Student: How does a binder grip a surface where acidic side chains crowd around a small hydrophobic patch? That is the problem posed by this site on the PqqD family peptide modification chaperone from Microbacterium esteraromaticum.

The target sequence: MRIADSVAWTDNGGRVVVLDLAEPASAPIALEASAASIWHEIAGRDDIRIDALLTSLASAFETTESEIRQDVETVVARLVESRLLVP

The starting nanobody: EVQLVESGGGLVQAGGSLRLSCAASGSTDNAFLRRWYRQAPGKQRELVASISLSGVTRYVDSVKGRFTISRDNAENTLYLQMNSLKPEDTAVYYCWDLVMGVNPYRYWGQGTQVTVSS

Folding the sequences together gives this model.
């Protein structure tokens, strides 16, 4: 999975502000909390598999994949549904 | 900053029950992952239980079936229901939060004493 090529983003006020340039009528979206952290981890890569993402997040936050898997997958699915991520 | 305050500790007889609470203040965001740890005298701090934002739980084997972790996201409060207490459960219990974001942080509470007598 990777960030869609048409998407622009920047950090602003502890959030990630995201805009899909392919949808000119769409408003900017603010990613907060876990969505912001997950976005940064994906943005640092060309393409990342969900298992590699979980490994990286678990290591960065000193947690385990089993503790965070369901919540991470939920956030990723939401970003894919919004066309901000490409699977 | 986030402040974590534990309460509900005390002295209880073996076989008894206690409910610990951990109130989180100073943040509008619920923690992504919340844990209870404990530290007995002369031992290292050990994980007891964890609960994710969506409610996925994990327990150390020694407390499975006796302890229940839960969270109230509306009240930003973490709980540990401790049943069938044993003297081995005697420890200071700490809550721990992982708050995610652009700048993620981990927070510790100051601890609450649980003493289980024979």
């Amino acid at each position: 999975m990777r960030i869609a090529d048409s998407v622009a983003w920047t950090d602003n006020g502890g959030r990630v502000v995201v805009l899909d340039l392919a949808e000119p009528a769409s408003a900017p979206i603010a990613l907060e909390a876990s969505a912001a952290s997950i976005w940064h981890e994906i943005a640092g890569r060309d393409d990342i598999r969900i298992d590699a993402l979980l490994t990286s997040l678990a290591s960065a936050f000193e947690t385990t994949e089993s503790e965070i898997r369901q919540d991470v997958e939920t956030v990723v699915a939401r970003l894919v549904e919004s066309r901000l991520l490409v699977p | 900053e986030v402040q974590l305050v534990e309460s509900g500790g005390g002295l209880v007889q073996a076989g008894g029950s206690l409910r610990l609470s951990c109130a989180a203040s100073g943040s509008t965001d619920n923690a992504f992952l919340r844990r209870w740890y404990r530290q007995a005298p002369g031992k290292q701090r050990e994980l007891v239980a964890s609960i994710s934002l969506s409610g996925v739980t994990r327990y150390v084997d020694s407390v499975k079936g006796r302890f229940t972790i839960s969270r109230d996201n509306a009240e930003n409060t973490l709980y540990l229901q401790m049943n069938s207490l044993k003297p081995e459960d005697t420890a200071v219990y700490y809550c721990w939060d992982l708050v995610m974001g652009v700048n993620p942080y981990r927070y510790w509470g100051q601890g609450t004493q649980v003493t289980v007598s024979s």

Tutor: Every structure and binding change we discuss is computed from modelled interfaces, and none is measured. Numbering runs sequentially along each chain, without an antibody scheme. The binder's CDR1 and CDR2 loops mainly face target E67 and D71, while CDR3 lies across target S34, S37 and F61. Each candidate is compared with the best design so far, the parent sequence.

Student: Binder R58, in CDR2, hydrogen-bonds to target T64. True or false: R58E is predicted to bind less tightly than the parent sequence.

Tutor: True, it is predicted to bind less tightly. The glutamate hydrogen-bonds to target S66 but lies against target E67, and in this setting the like charges may cost more than the bond returns.

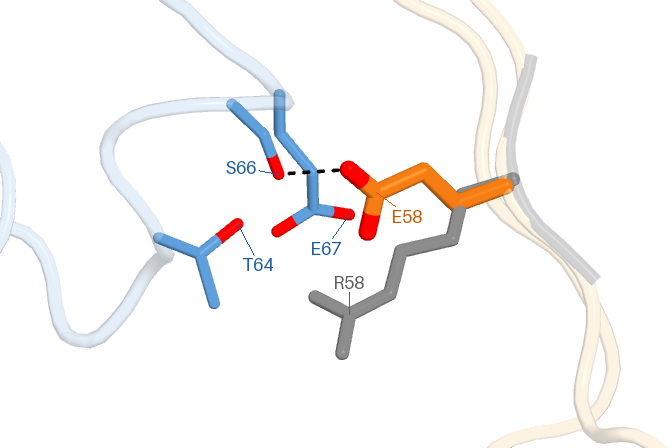
R58E beside target T64, S66 and E67, with the old side chain gray, the new one orange and target residues blue. Only one of the repeated predictions is pictured each time, with dashes for its possible hydrogen bonds; the description keeps to bonds found in a majority of the models.

Student: Binder S54, in CDR2, hydrogen-bonds to target D71 through both backbone and side chain. Is S54D expected to be worse at binding?

Tutor: Yes, far worse, and no reliable bound arrangement emerges. Replacing a hydrogen-bond donor with a carboxylate probably repels target D71.

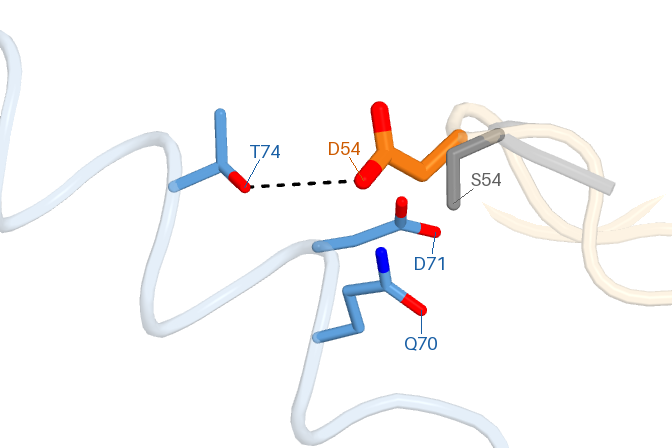
S54D with target Q70, D71 and T74.

Student: The backbone of binder G101, in CDR3, hydrogen-bonds to target A33 and S37. In what direction, if any, would G101K move predicted binding?

Tutor: Sharply downward, with the binder's placement left uncertain. Glycine probably allows a close approach that leaves little room for a side chain.

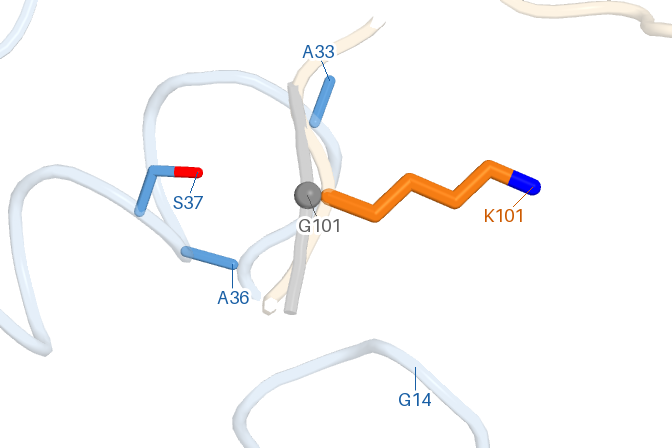
G101K among target G14, A33, A36 and S37.

Student: In CDR3, binder M100 rests on target S34, S37 and F61, while binder R106 grazes target A60, F61 and E62. Is M100L/R106K likely to harm binding?

Tutor: No, it is predicted to help, and it becomes the parent sequence. Leucine keeps methionine's contacts and adds target A33, while lysine forms a salt bridge with target E62. Binder F32 also reaches target F61. Either snugger packing or the charge pair could be responsible.

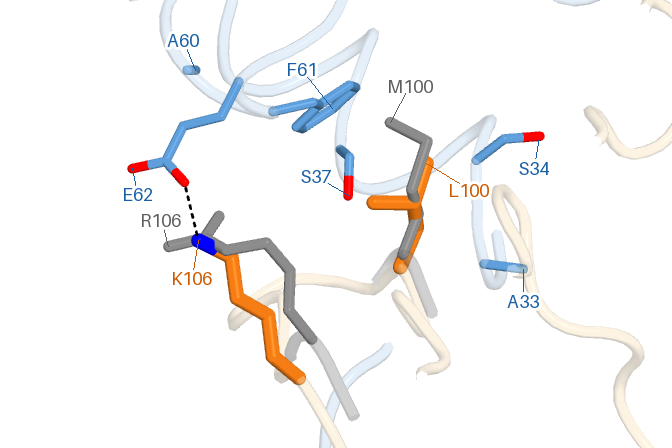
M100L/R106K with target A33, S34, S37, F61 and E62.

Student: Binder S54 bonds to target D71, and binder L98, in CDR3, leans on target F61. True or false: S54K/L98V binds less tightly in the model.

Tutor: True, far less tightly, and the modelled complex is unreliable. Lysine may lose serine's short hydrogen bonds despite its attractive charge, or valine may fall short of the ring.

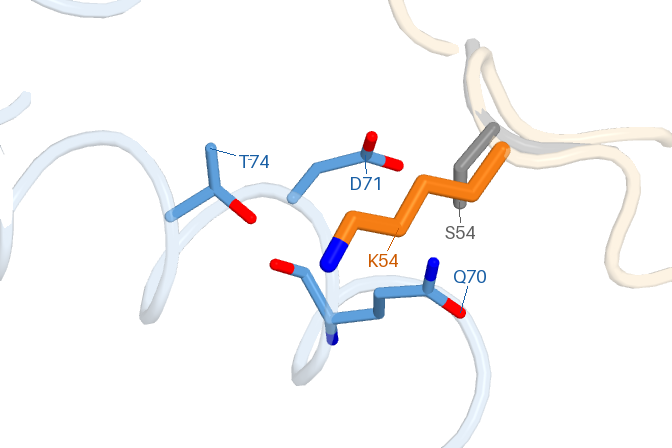
S54K laid onto the earlier design's pose, near target Q70, D71 and T74.

Student: Binder P104, in CDR3, now only brushes target S37 and F61. Is P104S computed to bind worse than the parent sequence?

Tutor: No, better, and it is carried forward. Serine makes no consistent target contact, and binder S52 stops resting against target E67, so the contacts don't explain the gain. Removing proline might relax the loop.

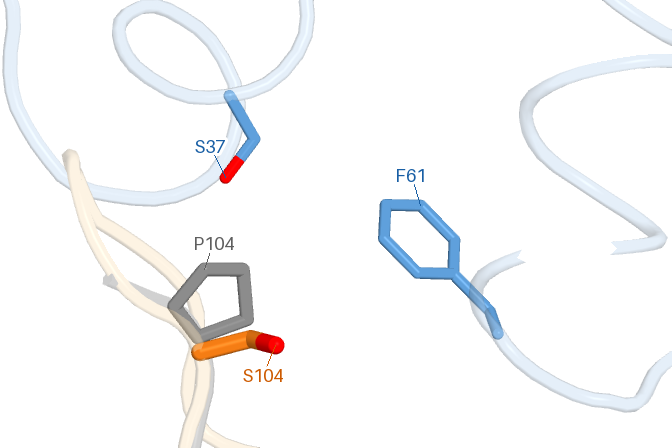
P104S near target S37 and F61.

Student: Binder L53, in CDR2, skims target D71, binder R58 now forms a salt bridge with target E67, and binder L100 covers the patch around target F61. Which way, if any, would L53K/R58L/L100R move predicted binding?

Tutor: Far downward, without a trustworthy structure. Losing the salt bridge and pushing a charge into the patch are both plausible causes, which this candidate cannot separate.

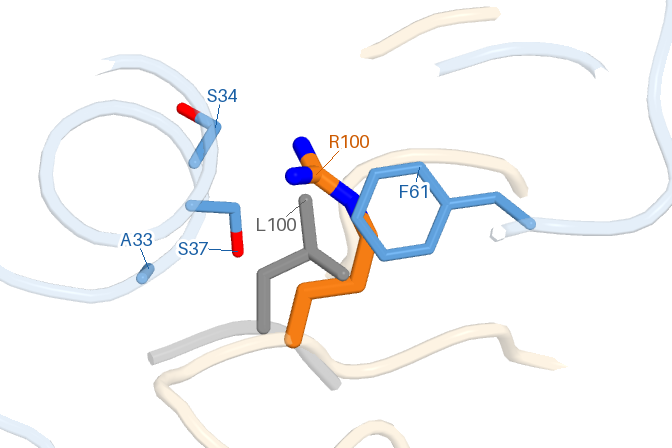
L100R with target A33, S34, S37 and F61.

Student: With binder R58 paired to target E67 in this parent sequence, is R58E alone likely to be harmful?

Tutor: Yes, the predicted loss is large. Glutamate again bonds to target S66 and presses against target E67. Trading attraction for repulsion probably hurts in this background.

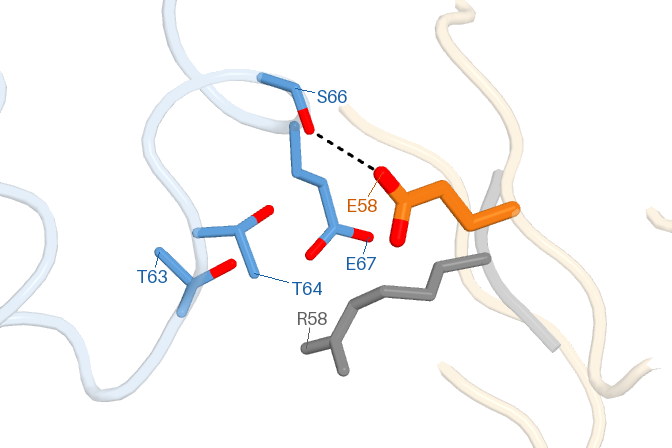
R58E with target T63, T64, S66 and E67.

Student: Binder S50, in CDR2, hydrogen-bonds to target E67, and binder L98 touches target F61. True or false: S50Y/L98Q weakens computed binding.

Tutor: True, and greatly. Tyrosine bonds to target T63 and E67, and glutamine still meets target F61, but the binder shifts and its R35 loses a salt bridge with target E67. The bulky ring may force that shift, though the glutamine could contribute.

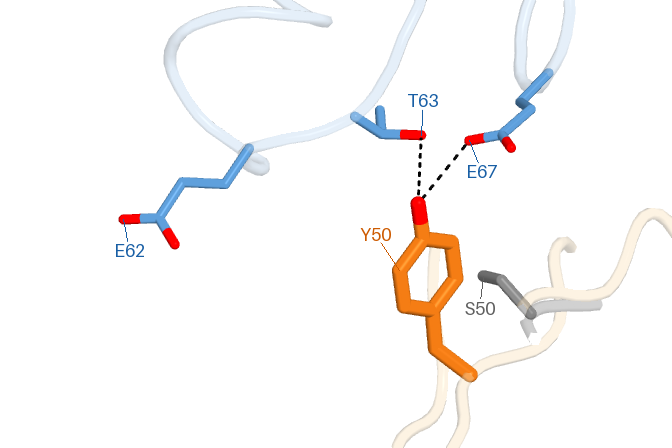
S50Y beside target E62, T63 and E67.

Student: Binder L53 has only glancing contact with target D71. Is L53V predicted to be worse at binding?

Tutor: Yes, worse. Valine remains at the margin, while binder V56 and R58 gain packing against target Q70 and E67, respectively. Those contacts offer no clear reason for the loss.

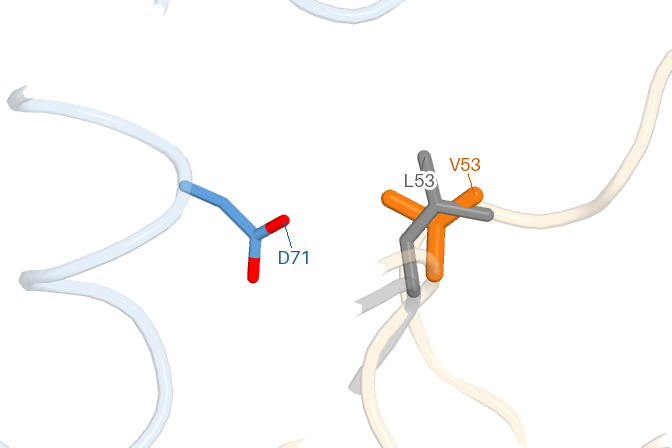
L53V near target D71.

Student: Binder L100 sits against target A33, S34, S37 and F61. Where, if anywhere, would L100R by itself move modelled binding?

Tutor: Steeply downward, and the binder finds no dependable position. This patch accommodates methionine and leucine, so burying a charge is the likely problem. The mutation could also account for the loss with L53K/R58L/L100R.

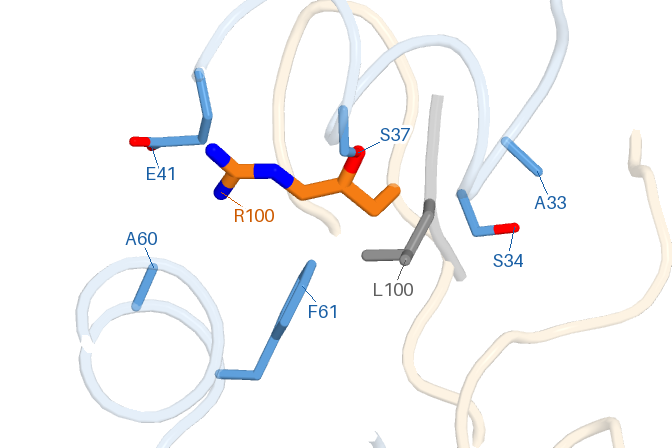
L100R among target A33, S34, S37, E41 and F61.

Student: Binder F32, in CDR1, nestles against target S34, F61, I68 and D71, and binder S50 bonds to target E67. Is F32K/S50R likely to be harmful?

Tutor: Yes, very harmful by prediction, with no credible complex. Positive charge is apparently not enough on this acidic surface. Lysine gives up aromatic packing, and arginine may be too large for serine's place.

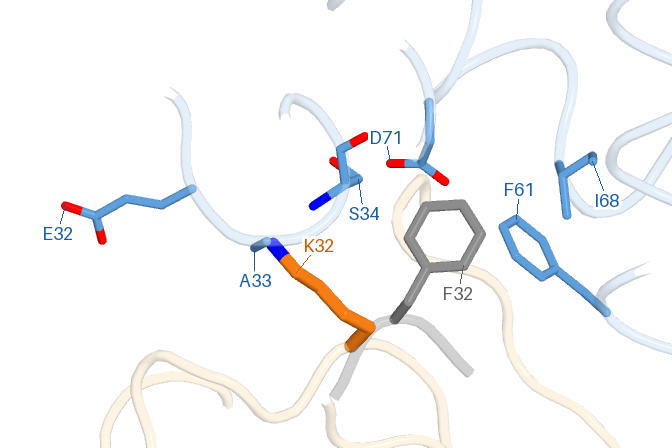
F32K laid onto the earlier design's pose, with target S34, F61, I68 and D71.

Student: S50G removes the binder hydroxyl that bonds to target E67. True or false: it is predicted to bind less tightly.

Tutor: False; predicted binding is roughly equal, and the parent sequence stays. Glycine hardly reaches target E67, while binder R58 gains packing there. The hydrogen bond seems dispensable, and being small may matter more.

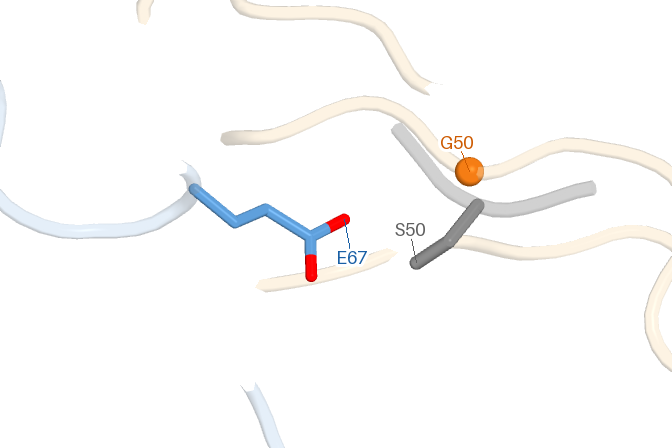
S50G beside target E67.

Student: Binder V102, in CDR3, contacts target D11, G14, R15 and H40, with a backbone hydrogen bond to that glycine. Binder S50 still meets target E67, and binder L100 the hydrophobic patch. Is S50R/L100T/V102W expected to bind worse?

Tutor: Yes, far worse, and its geometry is too uncertain to read. Arginine and tryptophan may crowd the interface, while threonine offers less nonpolar surface. No single mutation can be blamed.

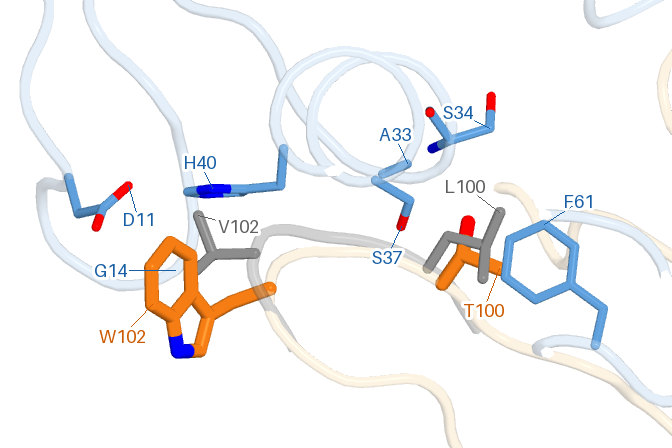
V102W and L100T with target D11, G14, S37, H40 and F61.

Student: The ring of binder F32 lies against target S34, F61, I68 and D71. In what direction, if any, would F32Y move computed binding?

Tutor: Downward. Tyrosine keeps the packing and adds a hydrogen bond to target D71, but binder S52 and the backbone of binder S54 lose theirs. The new hydroxyl seems to compete with well-placed donors.

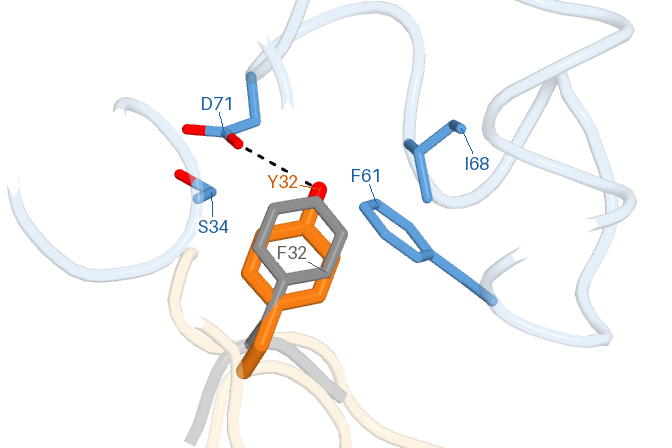
F32Y among target S34, F61, I68 and D71.

Student: Binder N30, in CDR1, has no lasting target contact, binder L53 grazes target D71, and binder R58 pairs with target E67. Is N30P/L53V/R58E likely to be harmful?

Tutor: No, it is predicted to be beneficial, and it becomes the parent sequence. Proline makes no steady contact, valine stays peripheral, and glutamate bonds to target S66, still close to target E67. Binder G101 gains a backbone bond with target S37, and binder V56 and K106 gain packing on target Q70 and E62. Some contacts go, including binder F32's with target F61.

L53V and R58E each lower predicted binding alone in the same parent sequence, so the effects are not additive. Proline may reshape CDR1 and change how the binder sits, but N30P is never seen alone, and the credit belongs to the combination.

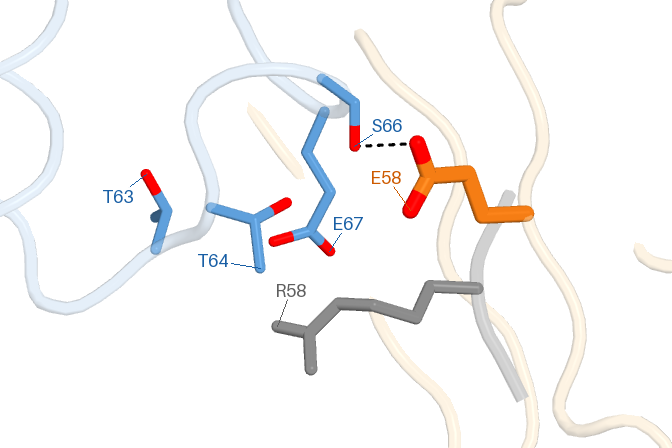
R58E near target T63, T64, S66 and E67.

Student: Binder V56, in CDR2, rests on target Q70, binder L100 on the hydrophobic patch, and binder V102 around target G14 and H40. True or false: V56T/L100M/V102G is modelled to bind less tightly.

Tutor: True, by a wide margin, and no convincing complex is found. Methionine fits in the starting design, so suspicion falls more on glycine's lost packing or threonine's polarity, though neither is isolated.

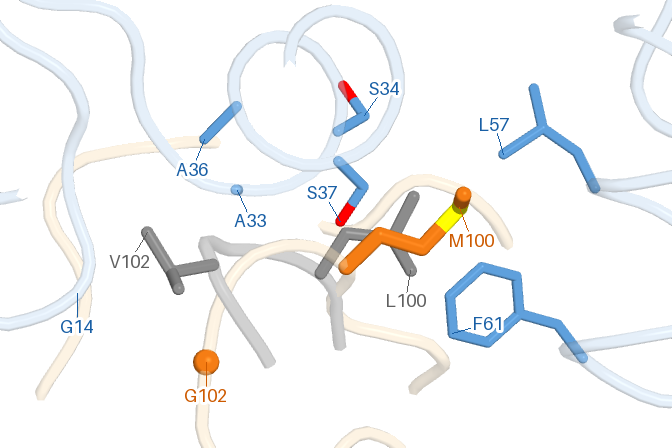
L100M and V102G with target G14, A33, S34, S37 and F61.

Student: Binder F32 now touches target S34, I68 and D71, and the binder's G101 backbone bonds to target A33 and S37. Is F32Y/G101S predicted to be worse at binding?

Tutor: Yes, much worse, with the binding mode unresolved. Tyrosine may again disturb the bonds to target D71, and even serine may be too large in place of glycine.

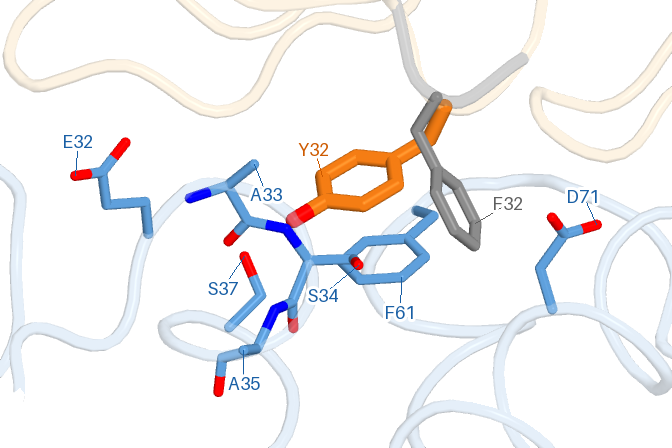
F32Y laid onto the earlier design's pose, near target S34, F61 and D71.

Student: In CDR2, binder S52 hydrogen-bonds to target D71, which binder V53 scarcely reaches. Which way, if any, would S52N/V53N move predicted binding?

Tutor: Strongly downward, leaving no structure to rely on. Asparagine may be too long to reproduce serine's bond, although the neighbouring mutation could also matter.

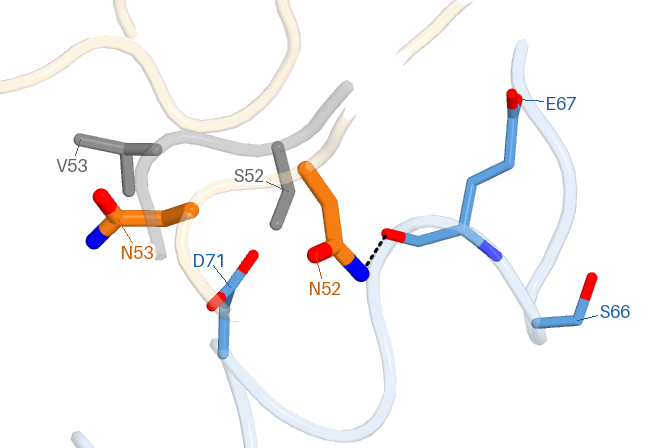
S52N/V53N with target S66, E67 and D71.

Student: Which design comes out best overall?

Tutor: The one carrying N30P/L53V/R58E/M100L/P104S/R106K. It is predicted to bind far better than the start, and its interface is modelled with confidence.

Its sequence: EVQLVESGGGLVQAGGSLRLSCAASGSTDPAFLRRWYRQAPGKQRELVASISVSGVTEYVDSVKGRFTISRDNAENTLYLQMNSLKPEDTAVYYCWDLVLGVNSYKYWGQGTQVTVSS

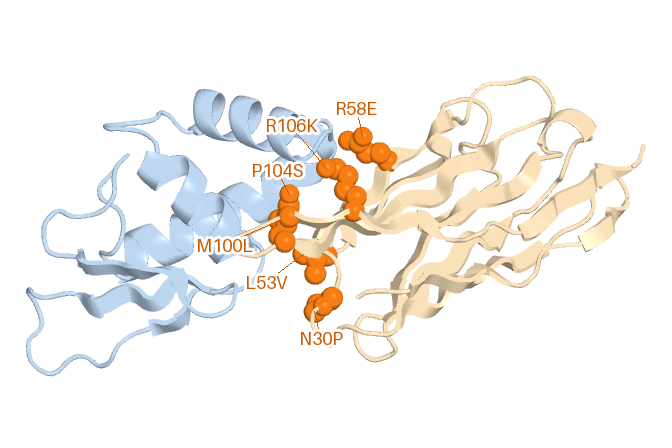
The whole final complex, with the target pale blue, the binder pale orange and side chains that differ from the start as orange spheres.

Student: So what does this target want from a binder?

Tutor: The predictions favor a nonpolar centre edged with short hydrogen-bond donors. Binder F32, L98 and L100 cover the surface around target S34, F61 and I68, and binder V102 reaches target G14 and H40. Glycine at binder position 101 lets the backbone bond to target A33 and S37. At the acidic edge, binder S52 and S54 bond to target D71, and binder R35 and K106 pair with target E67 and E62. Binder position 50 seems best kept small, as serine or glycine. Binder position 58 depends on context, with glutamate favored over arginine only alongside N30P/L53V.

The predictions argue against charged side chains at binder positions 54, 100 and 101, and against a hydroxyl on the ring at 32. Less directly, from combined mutations, they also disfavor bulk at 50 and large size changes at 102. Despite the target's many acids, they favor positive charge only where it can reach a partner without displacing packing or existing hydrogen bonds.